# Shaping a nanobody against a Pim-3-like kinase

The target is serine/threonine-protein kinase pim-3-like, from Passeriformes.

Target sequence: MERAECCRDLWHLLEAGGFLPEPVARGLFRQVLQAVRHCTSRGVLHRDIKAENVLVDLATGDVKLIDFGCGTILQDTFYTTMAGTREYYPPEWILFGCYHGQPATIWSLGILLHHLVCGHLPFRTREDIVRGQLFFPPRVSQGGDRKKATVIPASMNNSPQGFPPFG

Starting nanobody, numbered sequentially along the chain: QVQLQESGGGLVQAGGSLRLSCAASGSSSSLDFSGWYRQAPGKEREFVAAIDNTGSTNYADSVKGRFTISRDNAKNTVYLQMNSLKPEDTAVYYCAVLRLGGGNTLYWGQGTQVTVSS

This is the structural model for those sequences.
């Protein structure tokens, strides 16, 4: 309550600036990783990690995960029910109707990192997710805050007789 | 990288059984998710069954109770045991494998024909 006026979620920060300089994005992302590790240590799977659910204290730069409304108990077996945000869905959910908690979380973190560094989500449709591979811009030499997003076309390590597109 | 070879398809009478195999080669990494899709003539492909590296399974409603997916990790092979076959099970069956990590990689087999005659 008393902290809401000093805080903004990462989505609004991205909206204001378009994208974050790579050193800033990586620093915030490291804190998100720490928050996720904390959730895992407490047996919690968040299931909706995205820019809107990462709160930044503008005075301190501290990060918190918020909105555990999609969360569930972490388990060793796969899940057959999905929650969260479609653009962050892992390809195993789209293909097989199931996912493991940690690999799905790692996928969603990859989506978030792309959003922070490139200023936009990497995939729009379920077909994009299945066909796509996350690529991150090459690391700029230390000391530079120049950012060049290198977009490598999505490719899949499929044979030419791969499965036709969904739809 | 990974190549998938399906086998075990063929012609069978309704009520019969077939066992499909999907052998993966060319990878030292574990196969995290494996499954089967099928496509009947003039229809869209559809999900049939999936299994992960722990043995947990998921099935389409249309095949529950009749089909069983399993895997042999030592052979990198996934099996689909199809019992109580019906003419509507006639389709080309495709093996699919998803290897997680490094941006995830999806592999498809070339398909094997299953024909169920009445």
């Amino acid at each position: 309550m008393e902290r809401a006026e000093c805080c903004r979620d990462l989505w609004h920060l991205l909206e204001a600036g378009g994208f974050l300089p790579e050193p800033v994005a990586r620093g915030l992302f490291r804190q998100v990783l720490q928050a996720v590790r904390h959730c895992t240590s407490r047996g919690v799977l968040h299931r909706d990690i995205k820019a809107e659910n990462v709160l930044v204290d503008l005075a301190t730069g501290d990060v918190k995960l918020i909105d555990f409304g999609c969360g569930t108990i972490l388990q060793d077996t796969f899940y057959t029910t999905m929650a969260g945000t479609r653009e962050y869905y892992p390809p195993e959910w789209i293909l097989f109707g199931c996912y493991h908690g940690q690999p799905a979380t790692i996928w969603s973190l990859g989506i978030l990192l792309h959003h922070l560094v490139c200023g936009h989500l990497p995939f729009r449709t379920r077909e994009d997710i299945v066909r796509g591979q996350l690529f991150f811009p090459p690391r700029v030499s230390q000391g530079g805050d120049r950012k060049k997003a290198t977009v490598i076309p999505a490719s899949m390590n499929n044979s030419p007789q791969g499965f036709p597109p969904f739809g | 990288q990974v190549q998938l070879q399906e086998s075990g398809g063929g012609l069978v009478q309704a009520g019969g059984s077939l066992r499909l195999s999907c052998a993966a080669s060319g990878s030292s990494s574990s196969l995290d998710f494996s499954g089967w899709y099928r496509q009947a003539p003039g229809k869209e492909r559809e999900f049939v069954a999936a299994i992960d590296n722990t043995g947990s399974t998921n099935y389409a409603d249309s095949v529950k109770g009749r089909f069983t997916i399993s895997r042999d990790n030592a052979k990198n092979t996934v099996y689909l045991q199809m019992n109580s076959l019906k003419p509507e099970d006639t389709a080309v069956y495709y093996c699919a494998v998803l290897r997680l990590g490094g941006g995830n990689t999806l592999y498809w087999g070339q398909g094997t024909q299953v024909t169920v005659s009445s």

The structures here are computed rather than measured, so every effect on binding is a prediction too.

## CDR2 and CDR3

Q: How do S56H, G102P and N104R together alter the interaction with the target?

A: The predicted interaction is enhanced. In CDR3, Arg104 keeps Asn104's packing against target Pro91 and Trp107, and adds a salt bridge to Glu92 and backbone hydrogen bonds with Pro103 and Gln133. In CDR2, His56 reaches target Thr77 as well as Phe78, while binder position 102 has no lasting contact before or after. The charge pairing is a plausible contributor, though this candidate cannot separate the three replacements. All are carried forward.

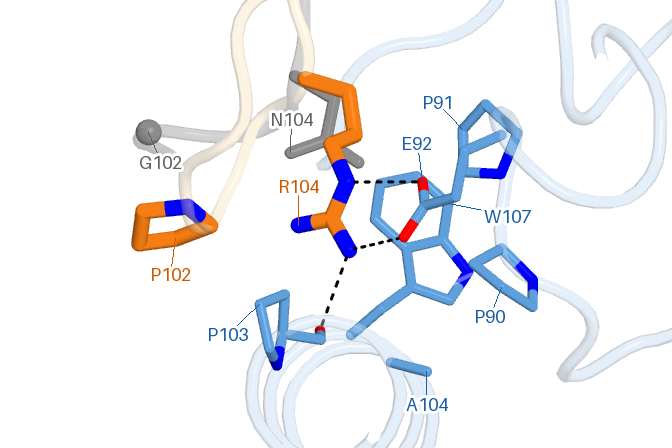
N104R and G102P with target Pro91, Glu92, Pro103 and Trp107, showing old side chains in gray, new ones in orange and target residues in blue. In every panel, a dashed line is a polar contact in that particular model; the text counts only contacts that most of the models share.

Q: After L100D, does the binder attach better than the best design so far?

A: No, it is predicted to attach less well. Leu100 in CDR3 rests against target Pro103, and aspartate gives up that contact. The binder shifts, bringing its Asp32 near the like-charged target Glu92, while its Leu98 loses packing and its Arg104 a hydrogen bond. This spot seems to suit a nonpolar side chain better than an acid, and Leu100 stays.

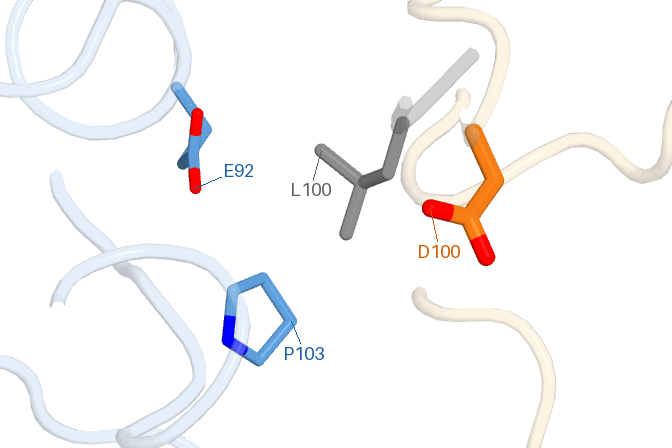
L100D with target Glu92 and Pro103.

Q: How does R104W rate as a change to binding?

A: Most likely harmful, by prediction. Tryptophan still lies against target Pro91 and Trp107 and picks up Asn158, but it loses the Glu92 salt bridge and arginine's hydrogen bonds. Aromatic bulk apparently cannot replace those polar links, so Arg104 stays.

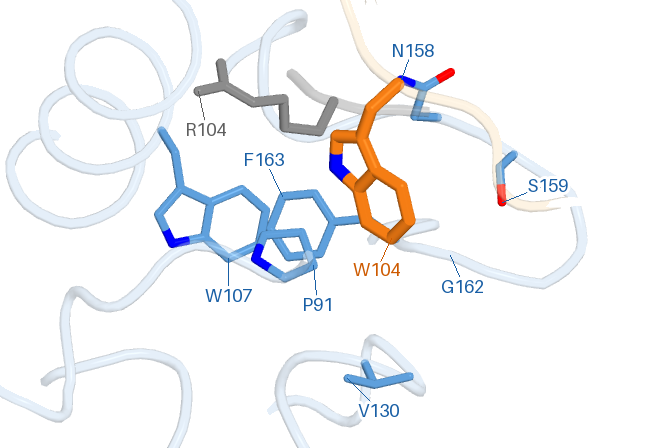
R104W with target Pro91, Trp107 and Asn158.

Q: What does D52I do to the interaction?

A: It leaves the modelled interaction about the same. Asp52 in CDR2 touches target Phe78 and hydrogen-bonds to His100. Isoleucine keeps Phe78 and trades the bond for packing against target Cys98, perhaps an even exchange. Asp52 is retained.

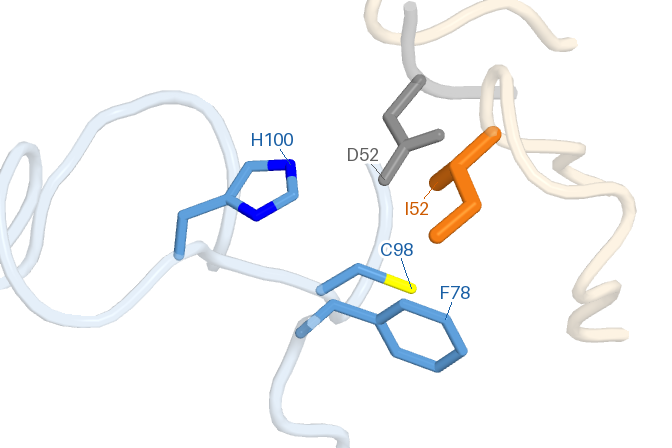
D52I with target Phe78, Cys98 and His100.

## Around target Leu95 and Phe96

Q: Does A96E make the binder attach better?

A: No, weaker attachment is expected. Ala96, at the base of CDR3, sits against target Phe96. Glutamate keeps that contact, but the binder moves and its Leu98 parts from target Leu95. A longer, charged side chain probably fits poorly in this greasy patch. Ala96 stays.

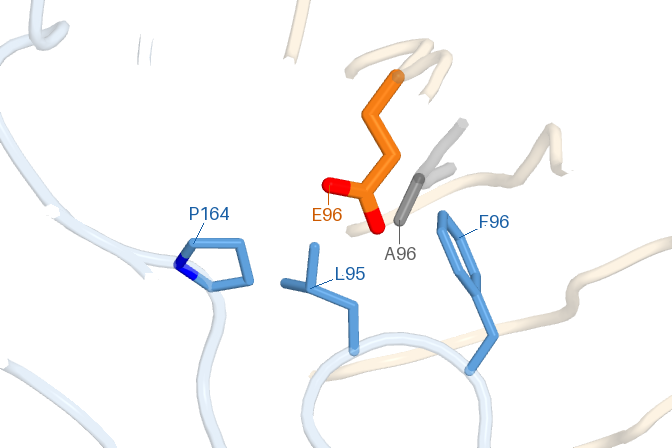
A96E with target Leu95 and Phe96.

Q: How would you rate G35R?

A: Very harmful to predicted binding. Gly35 in CDR1 only grazes target Phe96, and with arginine there the binder can no longer be placed reliably on the target. Having no side chain, glycine may leave the room that the target's ring needs. Gly35 stays.

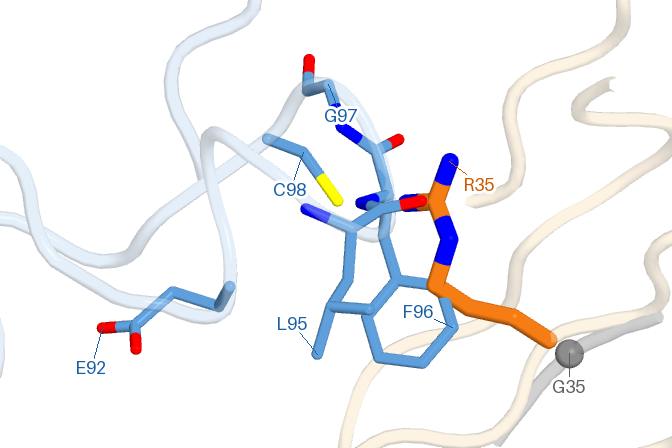
G35R laid onto the earlier design's pose, with target Glu92, Leu95 and Phe96.

Q: How does F33I alter the interaction?

A: The computed interaction is enhanced. Phe33 in CDR1 contacts target Glu92, Phe96, Cys98, Tyr99 and His100. Isoleucine keeps all but Tyr99, and binder Asp52 now packs against target His100. A smaller hydrophobic side chain may let its neighbours settle more comfortably. F33I joins the best design so far.

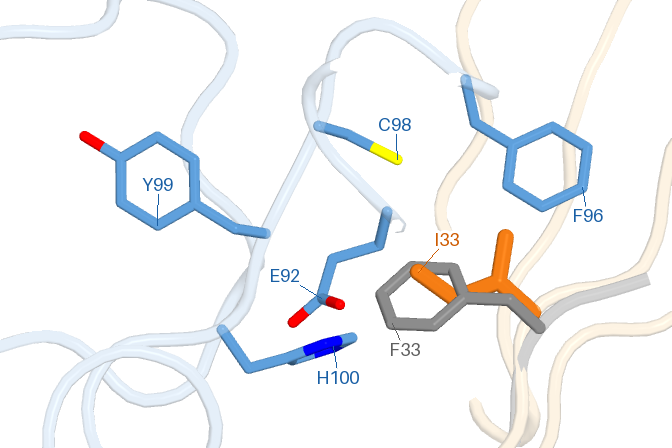
F33I with target Glu92, Phe96, Cys98, Tyr99 and His100.

Q: With L106S, does the binder attach better than before?

A: No, it attaches less well in the prediction. Leu106 in CDR3 meets target Leu95, whereas the short, polar serine holds no lasting contact. Binder Trp108 comes to touch Leu95, but binder Tyr37 loses target Phe96. The hydrophobic pairing of the two leucines seems worth having, and Leu106 stays.

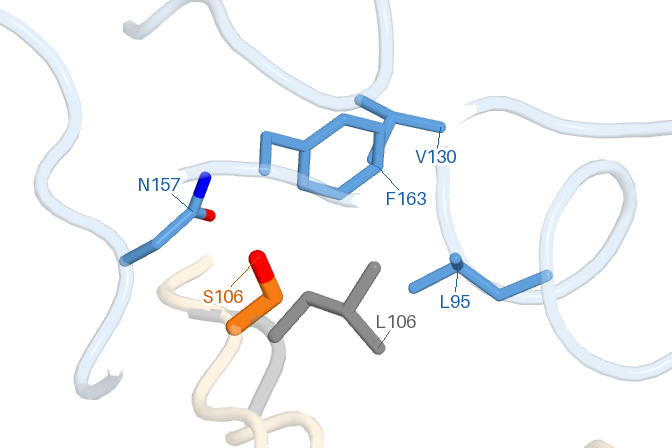
L106S with target Leu95 and Val130.

## The rim and the hydrophobic centre

Q: How does L31Q rate?

A: Most likely neutral for predicted binding. Leu31 in CDR1 leans on target His100, and glutamine lets it go, which suggests that this contact contributes little. The replacement is not kept.

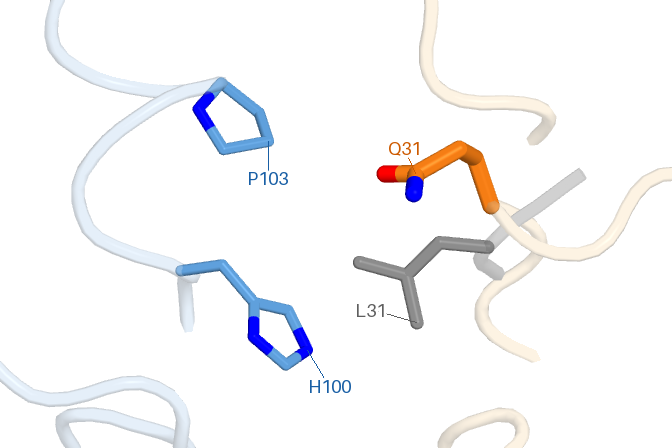
L31Q with target His100 and Pro103.

Q: What does R99D do to the interaction?

A: The predicted interaction is enhanced. Neither side chain at this CDR3 position touches the target steadily, but the binder shifts and its Pro102 gains target Ile106. Reversing the charge may change how the loop sits, though direct contacts do not explain the result. R99D is carried forward.

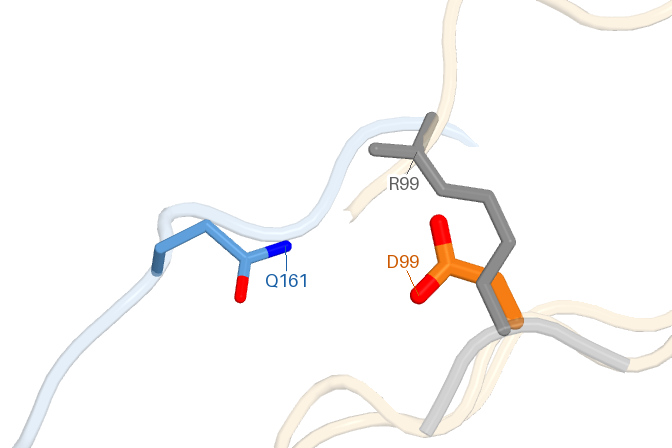
R99D with target Gln161.

Q: After S29L, G35W and R104V, does the binder attach better?

A: No, it is predicted to attach far less well, and no dependable binding arrangement emerges. Ser29 in CDR1 has no regular partner to lose. Tryptophan at binder position 35 may crowd target Phe96, as proposed for arginine, and valine cannot form Arg104's salt bridge to target Glu92. The blame cannot be divided, and none of the three is kept.

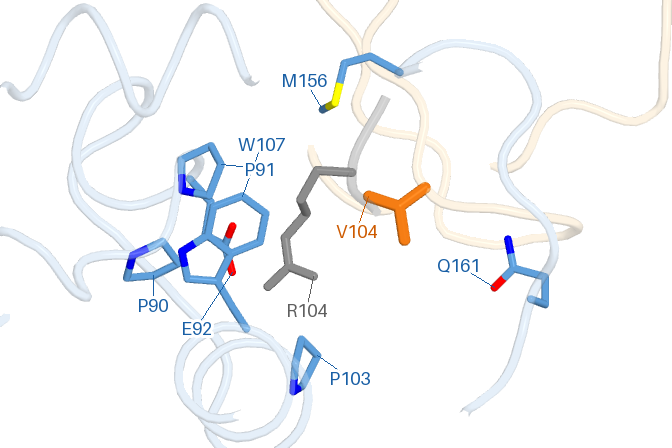
R104V laid onto the earlier design's pose, with target Pro91, Glu92, Pro103 and Trp107.

Q: How would you rate S29Y, A50V and D99G together?

A: Very harmful to computed binding. Binder positions 29 and 99 lack steady contacts before and after. Ala50 in CDR2 touches target Phe96, and the larger valine also reaches Cys98. Meanwhile binder Asn58 loses its hydrogen bond to the Phe96 backbone, and binder Leu98 loses target Pro91. Valine could be displacing the binder, or glycine loosening CDR3, but this candidate isolates neither. It is set aside.

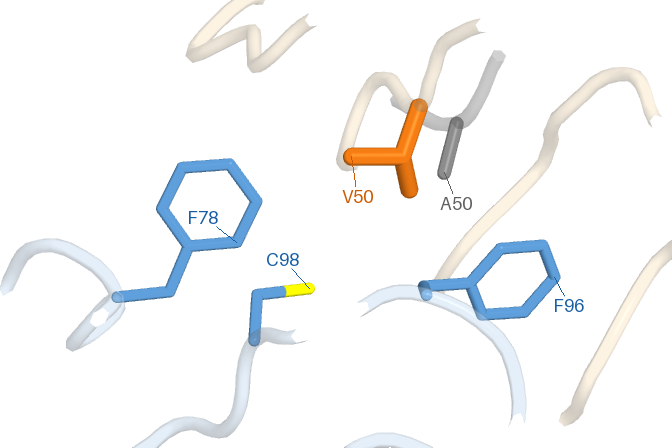
A50V with target Phe78, Phe96 and Cys98.

## The CDR3 flank

Q: How does L106A alter the interaction?

A: The modelled interaction is diminished. Like serine, alanine loses target Leu95, and here binder Pro102 also leaves target Ile106. Being nonpolar is apparently not enough without the length to reach. Leu106 stays.

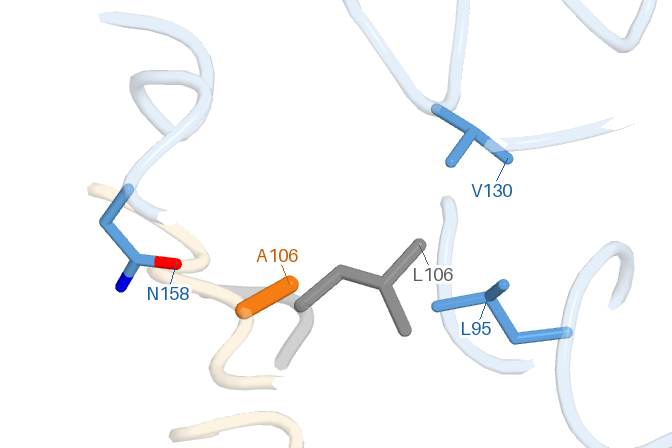
L106A with target Leu95 and Val130.

Q: Does the binder attach better with T105Q?

A: No, it is expected to attach about as before. Thr105 in CDR3 has no lasting contact, and glutamine merely brushes target Gln133, probably too lightly to matter. Thr105 is retained.

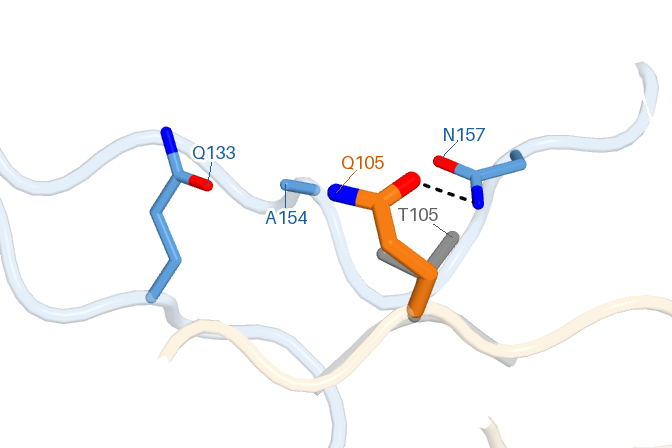
T105Q with target Gln133, Ala154 and Asn157, the old binder laid onto the new pose.

Q: How do N58F, R104D and L106F rate as a set?

A: Very harmful by prediction, leaving no trustworthy model of the complex. Phenylalanine cannot make binder Asn58's hydrogen bond to the target Phe96 backbone. Binder Asp104 would face the like-charged target Glu92, and binder Phe106 would bring a rigid ring beside target Leu95. Any of these could contribute, and none is kept.

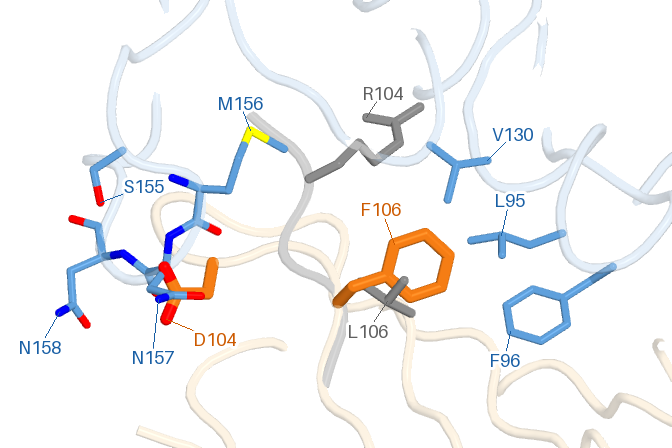
R104D and L106F laid onto the earlier design's pose, with target Leu95, Phe96 and Val130.

Q: What does L106M do to the interaction?

A: It leaves the predicted interaction essentially unaltered. Methionine keeps target Leu95 and adds Phe96 and Gln133. Binder Trp108 gains a hydrogen bond to the Gln133 backbone, while binder Leu98 loses target Pro91. A flexible hydrophobic chain that reaches Leu95 seems sufficient, and the extra contacts bring no net gain. Leu106 is retained.

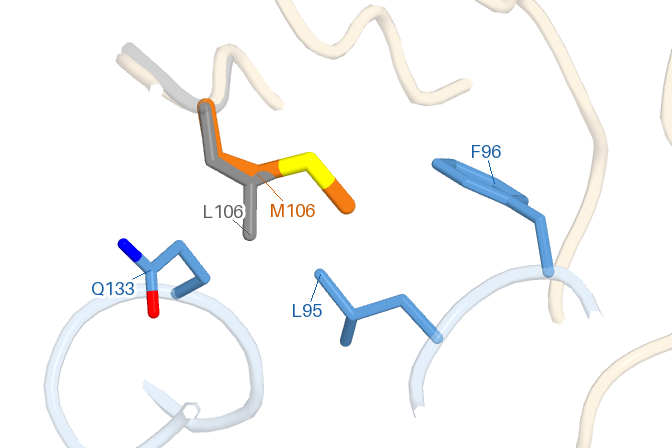
L106M with target Leu95, Phe96 and Gln133, the old binder laid onto the new pose.

## The whole interface

The best design overall carries F33I, S56H, R99D, G102P and N104R. It is predicted to bind far better than the starting nanobody, and its interface is modelled with confidence.

Final sequence: QVQLQESGGGLVQAGGSLRLSCAASGSSSSLDISGWYRQAPGKEREFVAAIDNTGHTNYADSVKGRFTISRDNAKNTVYLQMNSLKPEDTAVYYCAVLDLGPGRTLYWGQGTQVTVSS

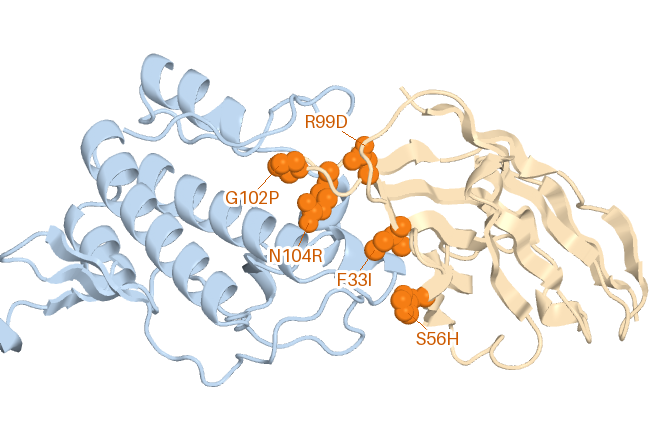
The final complex, with the target in pale blue, the binder in pale orange and side chains that differ from the start as orange spheres.

The predictions favor a hydrophobic cradle around target Leu95 and Phe96, built from binder Ile33, Tyr37, Phe47, Ala50, Ala96, Leu98 and Leu106. Position 33 does better with isoleucine than phenylalanine, and position 106 wants the reach of leucine or methionine. Small residues appear to suit positions 35 and 96, and possibly 50.

Around that centre, the predictions favor binder Arg104, which pairs with target Glu92 while lying against Pro91 and Trp107, along with leucine at binder position 100 and aspartate over arginine at 99. Binder Tyr37 and Asn58 supply hydrogen bonds to the target backbone, and binder Asp52 and His56 cover target Phe78. The changes to avoid, by these predictions, are bulk at binder position 35, acids at 96 or 100, short side chains at 106 and the loss of arginine at 104.